# Designing an antibody Fv against phage tail assembly chaperone protein (TAC)

Target sequence: MQILKISIPELDKKPFQVPTSNKNVKEMYRYQLAVATLTNNITDENYAEQSLKLMDTSFDYLKDVLKLTDKQIKIIDEEMDLDGMQKIINKVSARLMGMSEEEADSLDSEETEAGE

Starting Fv, with the heavy and light chains each numbered sequentially: VH: EVQLQESGPSLVKPSQTLSLTCSVTGDSITNGFWSWIRKFPGNKLEYMGYIDYEGDTGYHPSLKSRISITRDTSKNQYYLQLNSVTTEDTATYYCASTFRGVWGAGTTVTVSS VL: DIVLTQSPATLSVTPGDSVSLSCRASQSVNVWLHWYQQKSHESPRLLIKYAKFLESGIPSRFSGSGSGTDFTLSINSVETEDFGMYFCQQVFLILPTFGGGTKLEIK

Predicted complex (target, then binder):
Amino acid sequence: MQILKISIPELDKKPFQVPTSNKNVKEMYRYQLAVATLTNNITDENYAEQSLKLMDTSFDYLKDVLKLTDKQIKIIDEEMDLDGMQKIINKVSARLMGMSEEEADSLDSEETEAGE
Amino acid sequence: EVQLQESGPSLVKPSQTLSLTCSVTGDSITNGFWSWIRKFPGNKLEYMGYIDYEGDTGYHPSLKSRISITRDTSKNQYYLQLNSVTTEDTATYYCASTFRGVWGAGTTVTVSS
Amino acid sequence: DIVLTQSPATLSVTPGDSVSLSCRASQSVNVWLHWYQQKSHESPRLLIKYAKFLESGIPSRFSGSGSGTDFTLSINSVETEDFGMYFCQQVFLILPTFGGGTKLEIK
């Protein structure tokens, strides 16, 4: 079982150590299923409620996989916007899916072409 | 390196149960998720279902009433059973670990009187 | 369940042409989308993983782009070996789904 070193300098100077355990992979899929289910149920009338549930689900996912401290949760909650939080989610999920850290970091690049 | 090989009958009569075996080498089937996928005449792919590291299963909704995926960890094999087949179940059946990008060679099953 | 719609269903081209194949998801799959090639009598071959990352051993004329609901597979200068079926697959959910496929054929 490999232990991933995931650098998220906004939260900690030291890389997070995340086992590629079946538990963590299953947490990632539970998160993605919850996102799909909440997104599929969105209407104009329930948009705010579903968006709050999605935010709560996103926090739970990161907390469980990264073993976030209360201080780190507070940084995400008070010092980041949704785009910043989503970038962290994408990186953690990409690493659990088997991407290298370099590949996972390149997910935020919207203009980089393969092959230059 | 992980290898998968399907085995089972090439001809099944309507209303019978289709039973296939996937033999896995190079890793334990208790690691990760193991799948059955089929390709119909006309080149349409259908993800049928999986069995996970705990032995839990998930099935395509259209198949839930008649599909069963099981395993034997001592043989490092997992199995497909599809009940009450019709000619519409004629397809090439693959076992796969899609997250590893590894597929078996496939076995063609014809459902015919 | 997430439906993937591929277009066109068939694409007829001359070798040397550059082409783009479309895959549209019924809801966001983020970047968790793969592209496969399947030639006659072969198992599917992974071409592009996670929307844009070229699998080892796949020629650089293949590329992928997109995120969310709209994805594109591009082939720069089609070669005769490229004719066959192309499928997208979402891997966002634990129960993945495939698109209906695009057949790339010689004009």

All structures and binding effects described here are computed with a model, and none is measured.

## Light Y50->W

Light Y50->W is predicted to bind more tightly than the starting design, and it becomes the parent. In CDR-L2, the tyrosine hydrogen-bonds to the backbone of target M97 and lies against M97 and M99. Tryptophan gives up that bond but also covers G98, in the loop between the methionines. Glycine has no side chain to get in the way, so a broad ring may fit well here. Nearby, light K52 trades hydrogen bonds to the backbone of target S106 and S109 for a salt bridge with E110, which could also contribute.

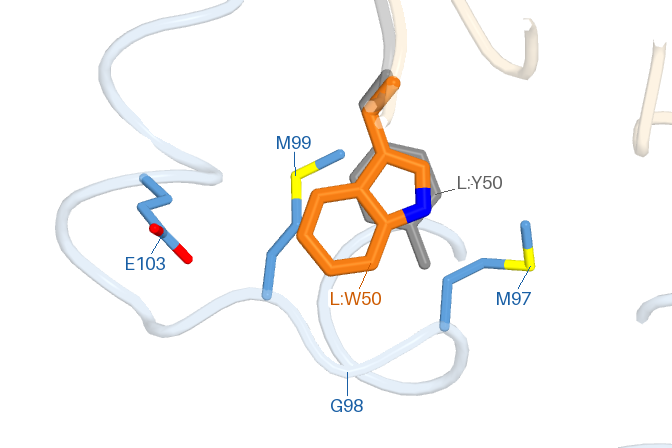
Light Y50->W, with the old side chain in gray, the new one in orange, and target M97, G98, M99 and E103 in blue. These views use one predicted model apiece and draw its polar contacts as dashes; a bond that most other predictions lack is treated as absent in the text.

## Light N30->F

The mutant light N30->F is superior by the score and is carried forward. The CDR-L1 asparagine, which hydrogen-bonds to target N90 in the starting design, only grazes it in the parent. Phenylalanine rests against both N90 and L107. The likely benefit is that a marginal polar contact gives way to a ring that buries nonpolar surface on the leucine.

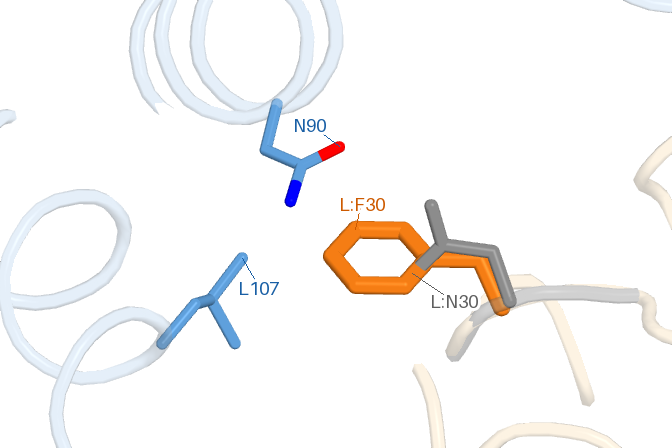
Light N30->F beside target N90 and L107.

## Light L93->V

Light L93->V is expected to hurt binding, so the parent keeps its leucine. This CDR-L3 position meets target L33 with either side chain, and in the mutant heavy F33 also comes against target Y29. The contacts alone do not explain the decline. Valine is shorter and branches closer to the backbone, so it may fit against L33 less snugly.

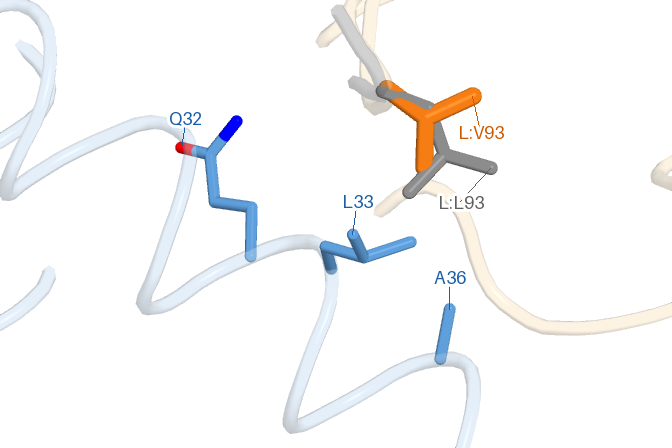
Light L93->V with target Q32, L33 and A36.

## Light I94->R

Predicted binding is far weaker with light I94->R, and the mutation is dropped. The parent's CDR-L3 isoleucine sits against the ring of target Y29. The mutant yields no reliable bound structure, so its contacts cannot be read. One possibility is that a long, charged side chain suits this hydrophobic contact poorly, especially near the positive charge of target K26.

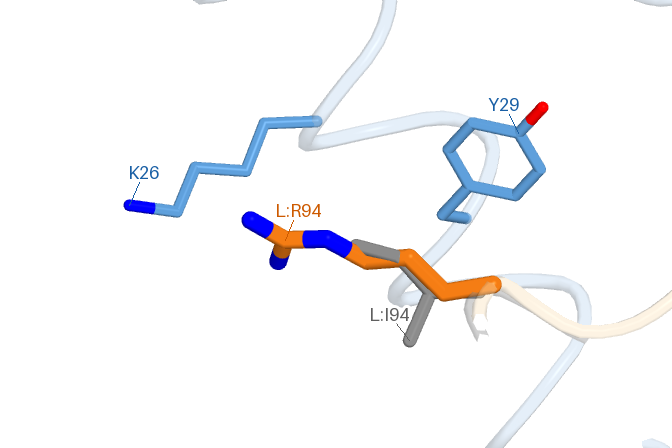
Light I94->R with target K26 and Y29.

## Light L93->S

With light L93->S, the design is inferior by the score, and leucine stays. Serine loses the contact with target L33 and merely brushes Y29. Light F92 picks up a contact with target A36, which evidently does not compensate. Together with the valine mutant, this suggests that position 93 needs enough nonpolar length to cover L33.

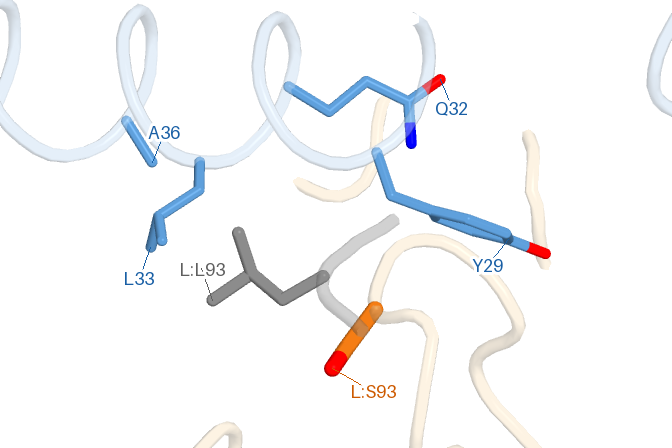
Light L93->S near target Y29, Q32, L33 and A36.

## Light W50->Y

Light W50->Y, a return to the original residue, is predicted to bind more weakly, and the parent retains tryptophan. Tyrosine recovers its hydrogen bond to the backbone of target M97 and still meets M97 and M99, but it leaves G98. No change appears in the contacts of light K52 this time, which strengthens the inference that the wider ring itself is worth more than the hydrogen bond.

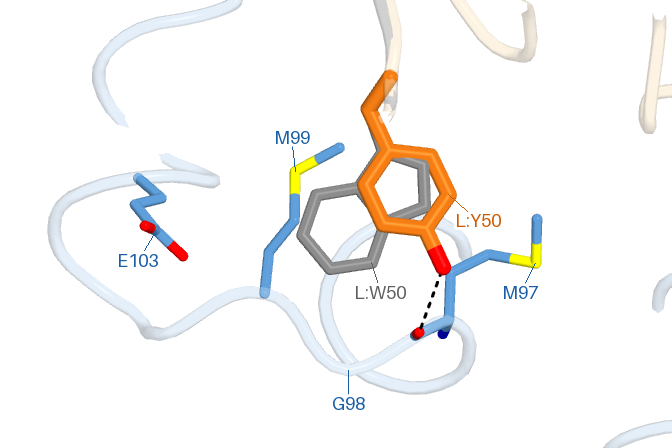
Light W50->Y against target M97, G98, M99 and E103.

## Light F30->Y

Light F30->Y leaves the score essentially unchanged, so F30 is kept. Tyrosine lies against target N90 and L107 just as phenylalanine does, and it adds a hydrogen bond to N90. A polar group must shed water to form such a bond, so the net return can be small. The ring that both residues share appears to be what matters.

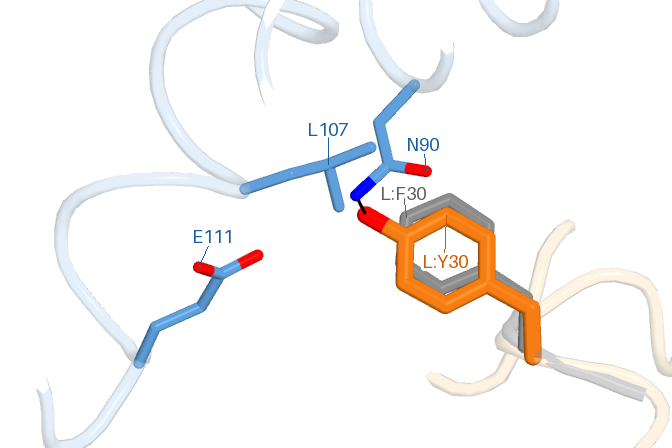
Light F30->Y with target N90, L107 and E111.

## Heavy F33->I

The model expects heavy F33->I to hurt, and it is not adopted. In the parent, this CDR-H1 phenylalanine has no persistent contact with the target. Isoleucine does reach target Y29, and heavy F99 gains a contact with target M97, so the contacts offer no explanation for the loss. The phenylalanine may help support the neighboring binder loops.

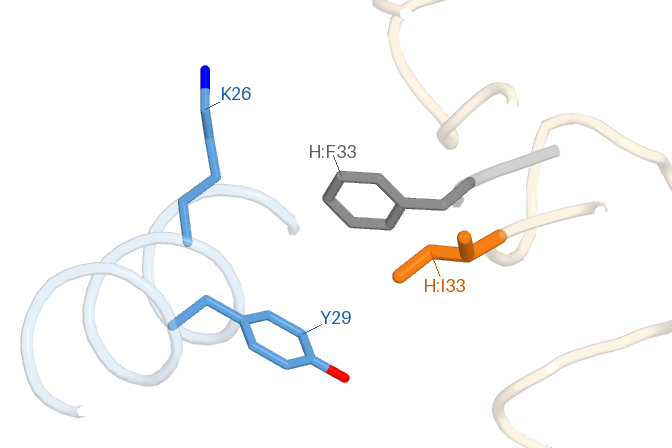
Heavy F33->I near target K26 and Y29.

## Light F53->Q

The mutant light F53->Q is far inferior by the score and is set aside. The CDR-L2 phenylalanine lies against target M99 and E103. Glutamine forms a hydrogen bond to E103 but loses the packing on both residues. Methionine's flexible, sulfur-containing side chain pairs well with aromatic rings, and a polar bond to glutamate is probably a poor replacement for that contact.

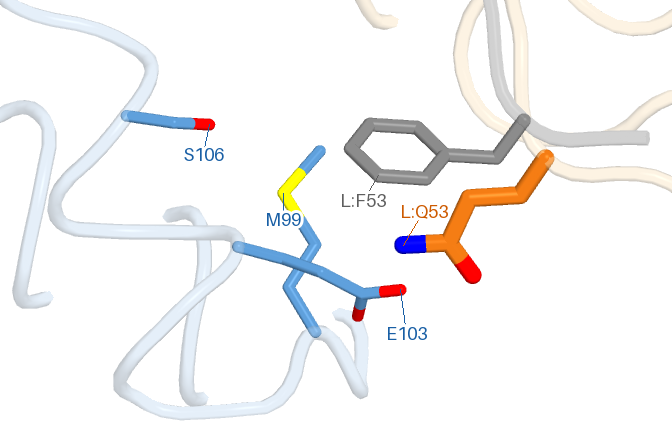
Light F53->Q with target M99, E103 and S106.

## Light L93->P

Light L93->P is predicted to bind much more weakly, and the parent stands. Proline holds no lasting contact with the target, so the packing on L33 is gone. Target Q32 also loses its hydrogen bonds to light W32 and to the backbone of light F92. New contacts of heavy F33 with target Y29, and of heavy F99 with target M97, do not make up the difference. Proline restricts the backbone and may reshape CDR-L3, which would explain why it costs more than valine or serine.

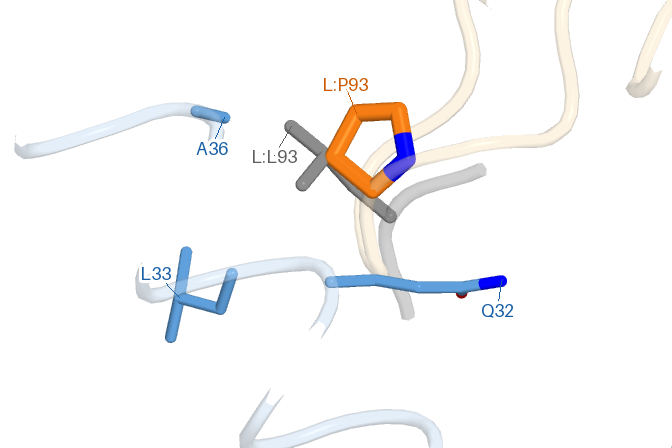
Light L93->P with target Q32, L33 and A36.

## Heavy F99->R

Heavy F99->R is expected to help binding, and this mutant becomes the parent. The CDR-H3 phenylalanine packs against target Y29 in the starting design but has only a glancing contact with it by this stage. Arginine forms a hydrogen bond to Y29. Its long side chain ends in a good hydrogen-bond donor, and it probably gains because the ring it replaces was contributing little.

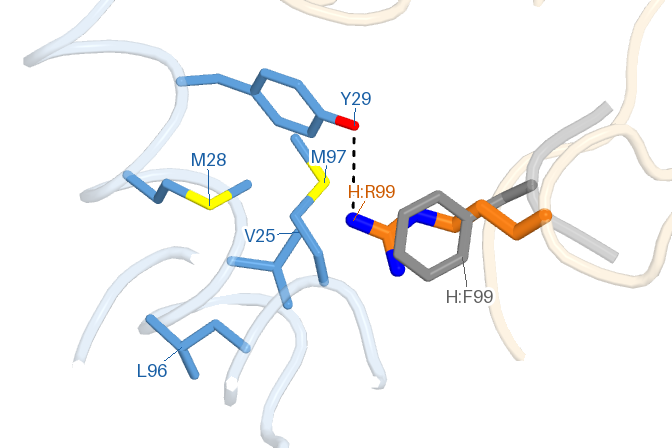
Heavy F99->R among target V25, M28, Y29, L96 and M97.

## Light I94->P

By the score, light I94->P is inferior, so isoleucine remains. Proline still lies against target Y29, and heavy F33 gains a contact with the same residue. The loss is therefore not evident from the contacts. Proline may cover the ring less well or constrain CDR-L3 unfavorably, although its nonpolar side chain is tolerated better than arginine.

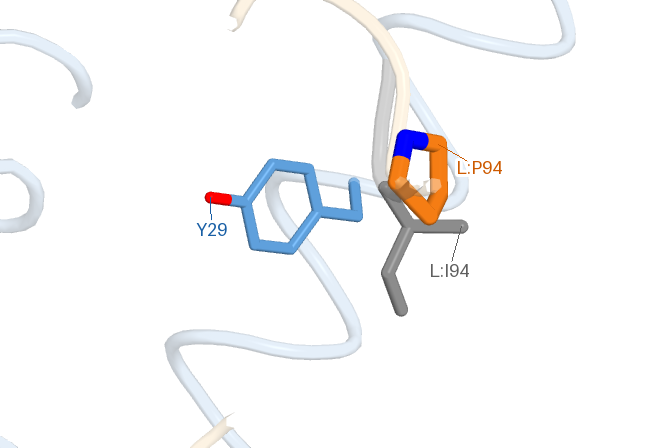
Light I94->P against target Y29.

## Heavy Y53->F

Predicted binding stays about level with heavy Y53->F, and the parent is unchanged. The CDR-H2 tyrosine rests against target N22. Phenylalanine keeps that contact and adds one with K26. The hydroxyl seems dispensable, and the extra contact brings no clear advantage.

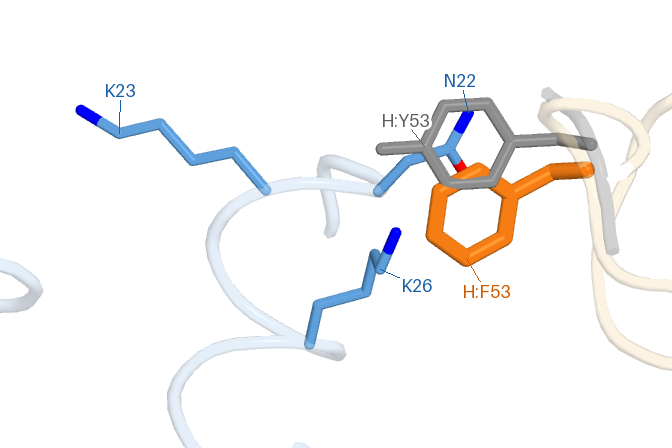
Heavy Y53->F beside target N22, K23 and K26.

## Light K52->T

Light K52->T is roughly neutral by the score and is not carried forward. The CDR-L2 lysine lies along target E110 and forms a salt bridge with it, whereas threonine makes no sustained target contact. The bridge thus appears to contribute little, perhaps because water competes for both charges. This also argues against it being the main source of the gain from light Y50->W.

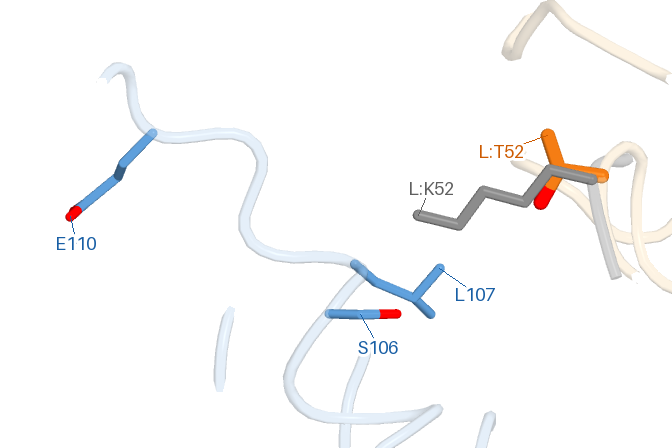
Light K52->T with target S106, L107 and E110.

## Light V91->I

The model sees little difference with light V91->I, so valine is retained. In CDR-L3, the valine only skims target Y29, Q32 and M97, and isoleucine likewise skims Y29 and M97. Heavy R99 gains a contact with target V25, with no evident benefit. The added carbon seems to be accommodated without filling any useful space.

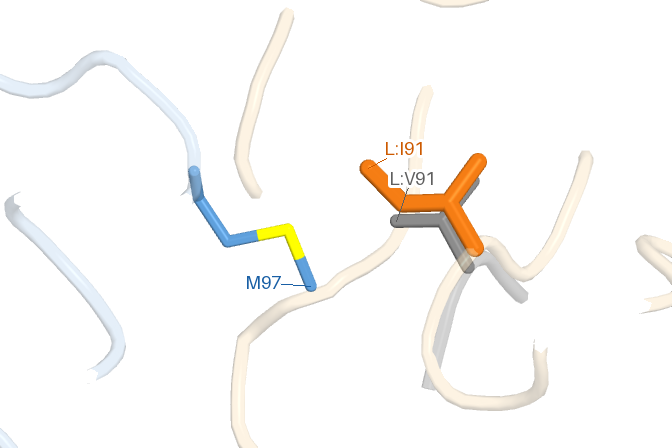
Light V91->I near target M97.

## The final design

The best design carries light Y50->W / light N30->F / heavy F99->R. It is far superior to the start by the score, and its interface is predicted with confidence.

Final sequences: VH: EVQLQESGPSLVKPSQTLSLTCSVTGDSITNGFWSWIRKFPGNKLEYMGYIDYEGDTGYHPSLKSRISITRDTSKNQYYLQLNSVTTEDTATYYCASTRRGVWGAGTTVTVSS VL: DIVLTQSPATLSVTPGDSVSLSCRASQSVFVWLHWYQQKSHESPRLLIKWAKFLESGIPSRFSGSGSGTDFTLSINSVETEDFGMYFCQQVFLILPTFGGGTKLEIK

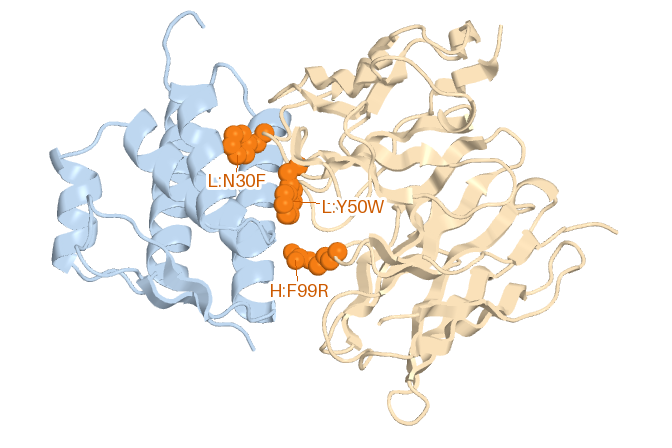
The final complex, with the target in pale blue, the binder in pale orange, and the side chains that differ from the start as orange spheres.

## What this target wants from a binder

The predictions favor aromatic rings over the target surface that runs from N90 through the G98–M99 loop to L107. Light position 50 prefers tryptophan across M97, G98 and M99, light 53 prefers phenylalanine against M99 and E103, and light 30 takes phenylalanine or tyrosine against N90 and L107. Light W32 also covers target S93, A94, M97 and M99, though it is not varied here.

Along the target helix bearing Y29 and L33, the predictions favor leucine at light 93, isoleucine at light 94, and arginine at heavy 99 to hydrogen-bond to Y29. Target Q32 hydrogen-bonds to light W32 and the light F92 backbone, while target K26 forms salt bridges with heavy D52, E54 and D56. These acidic residues are present in both the starting and final interfaces, but their value is untested. Light 52, light 91 and heavy 53 tolerate the substitutions tried.

The changes to avoid, according to the model, are shortening light L93, placing proline at light 93 or 94, placing arginine at light 94, and replacing heavy F33 with isoleucine. Above all, the predictions discourage giving up a well-seated aromatic ring for a hydrogen bond, an exchange that pays here only where the ring hardly meets the target.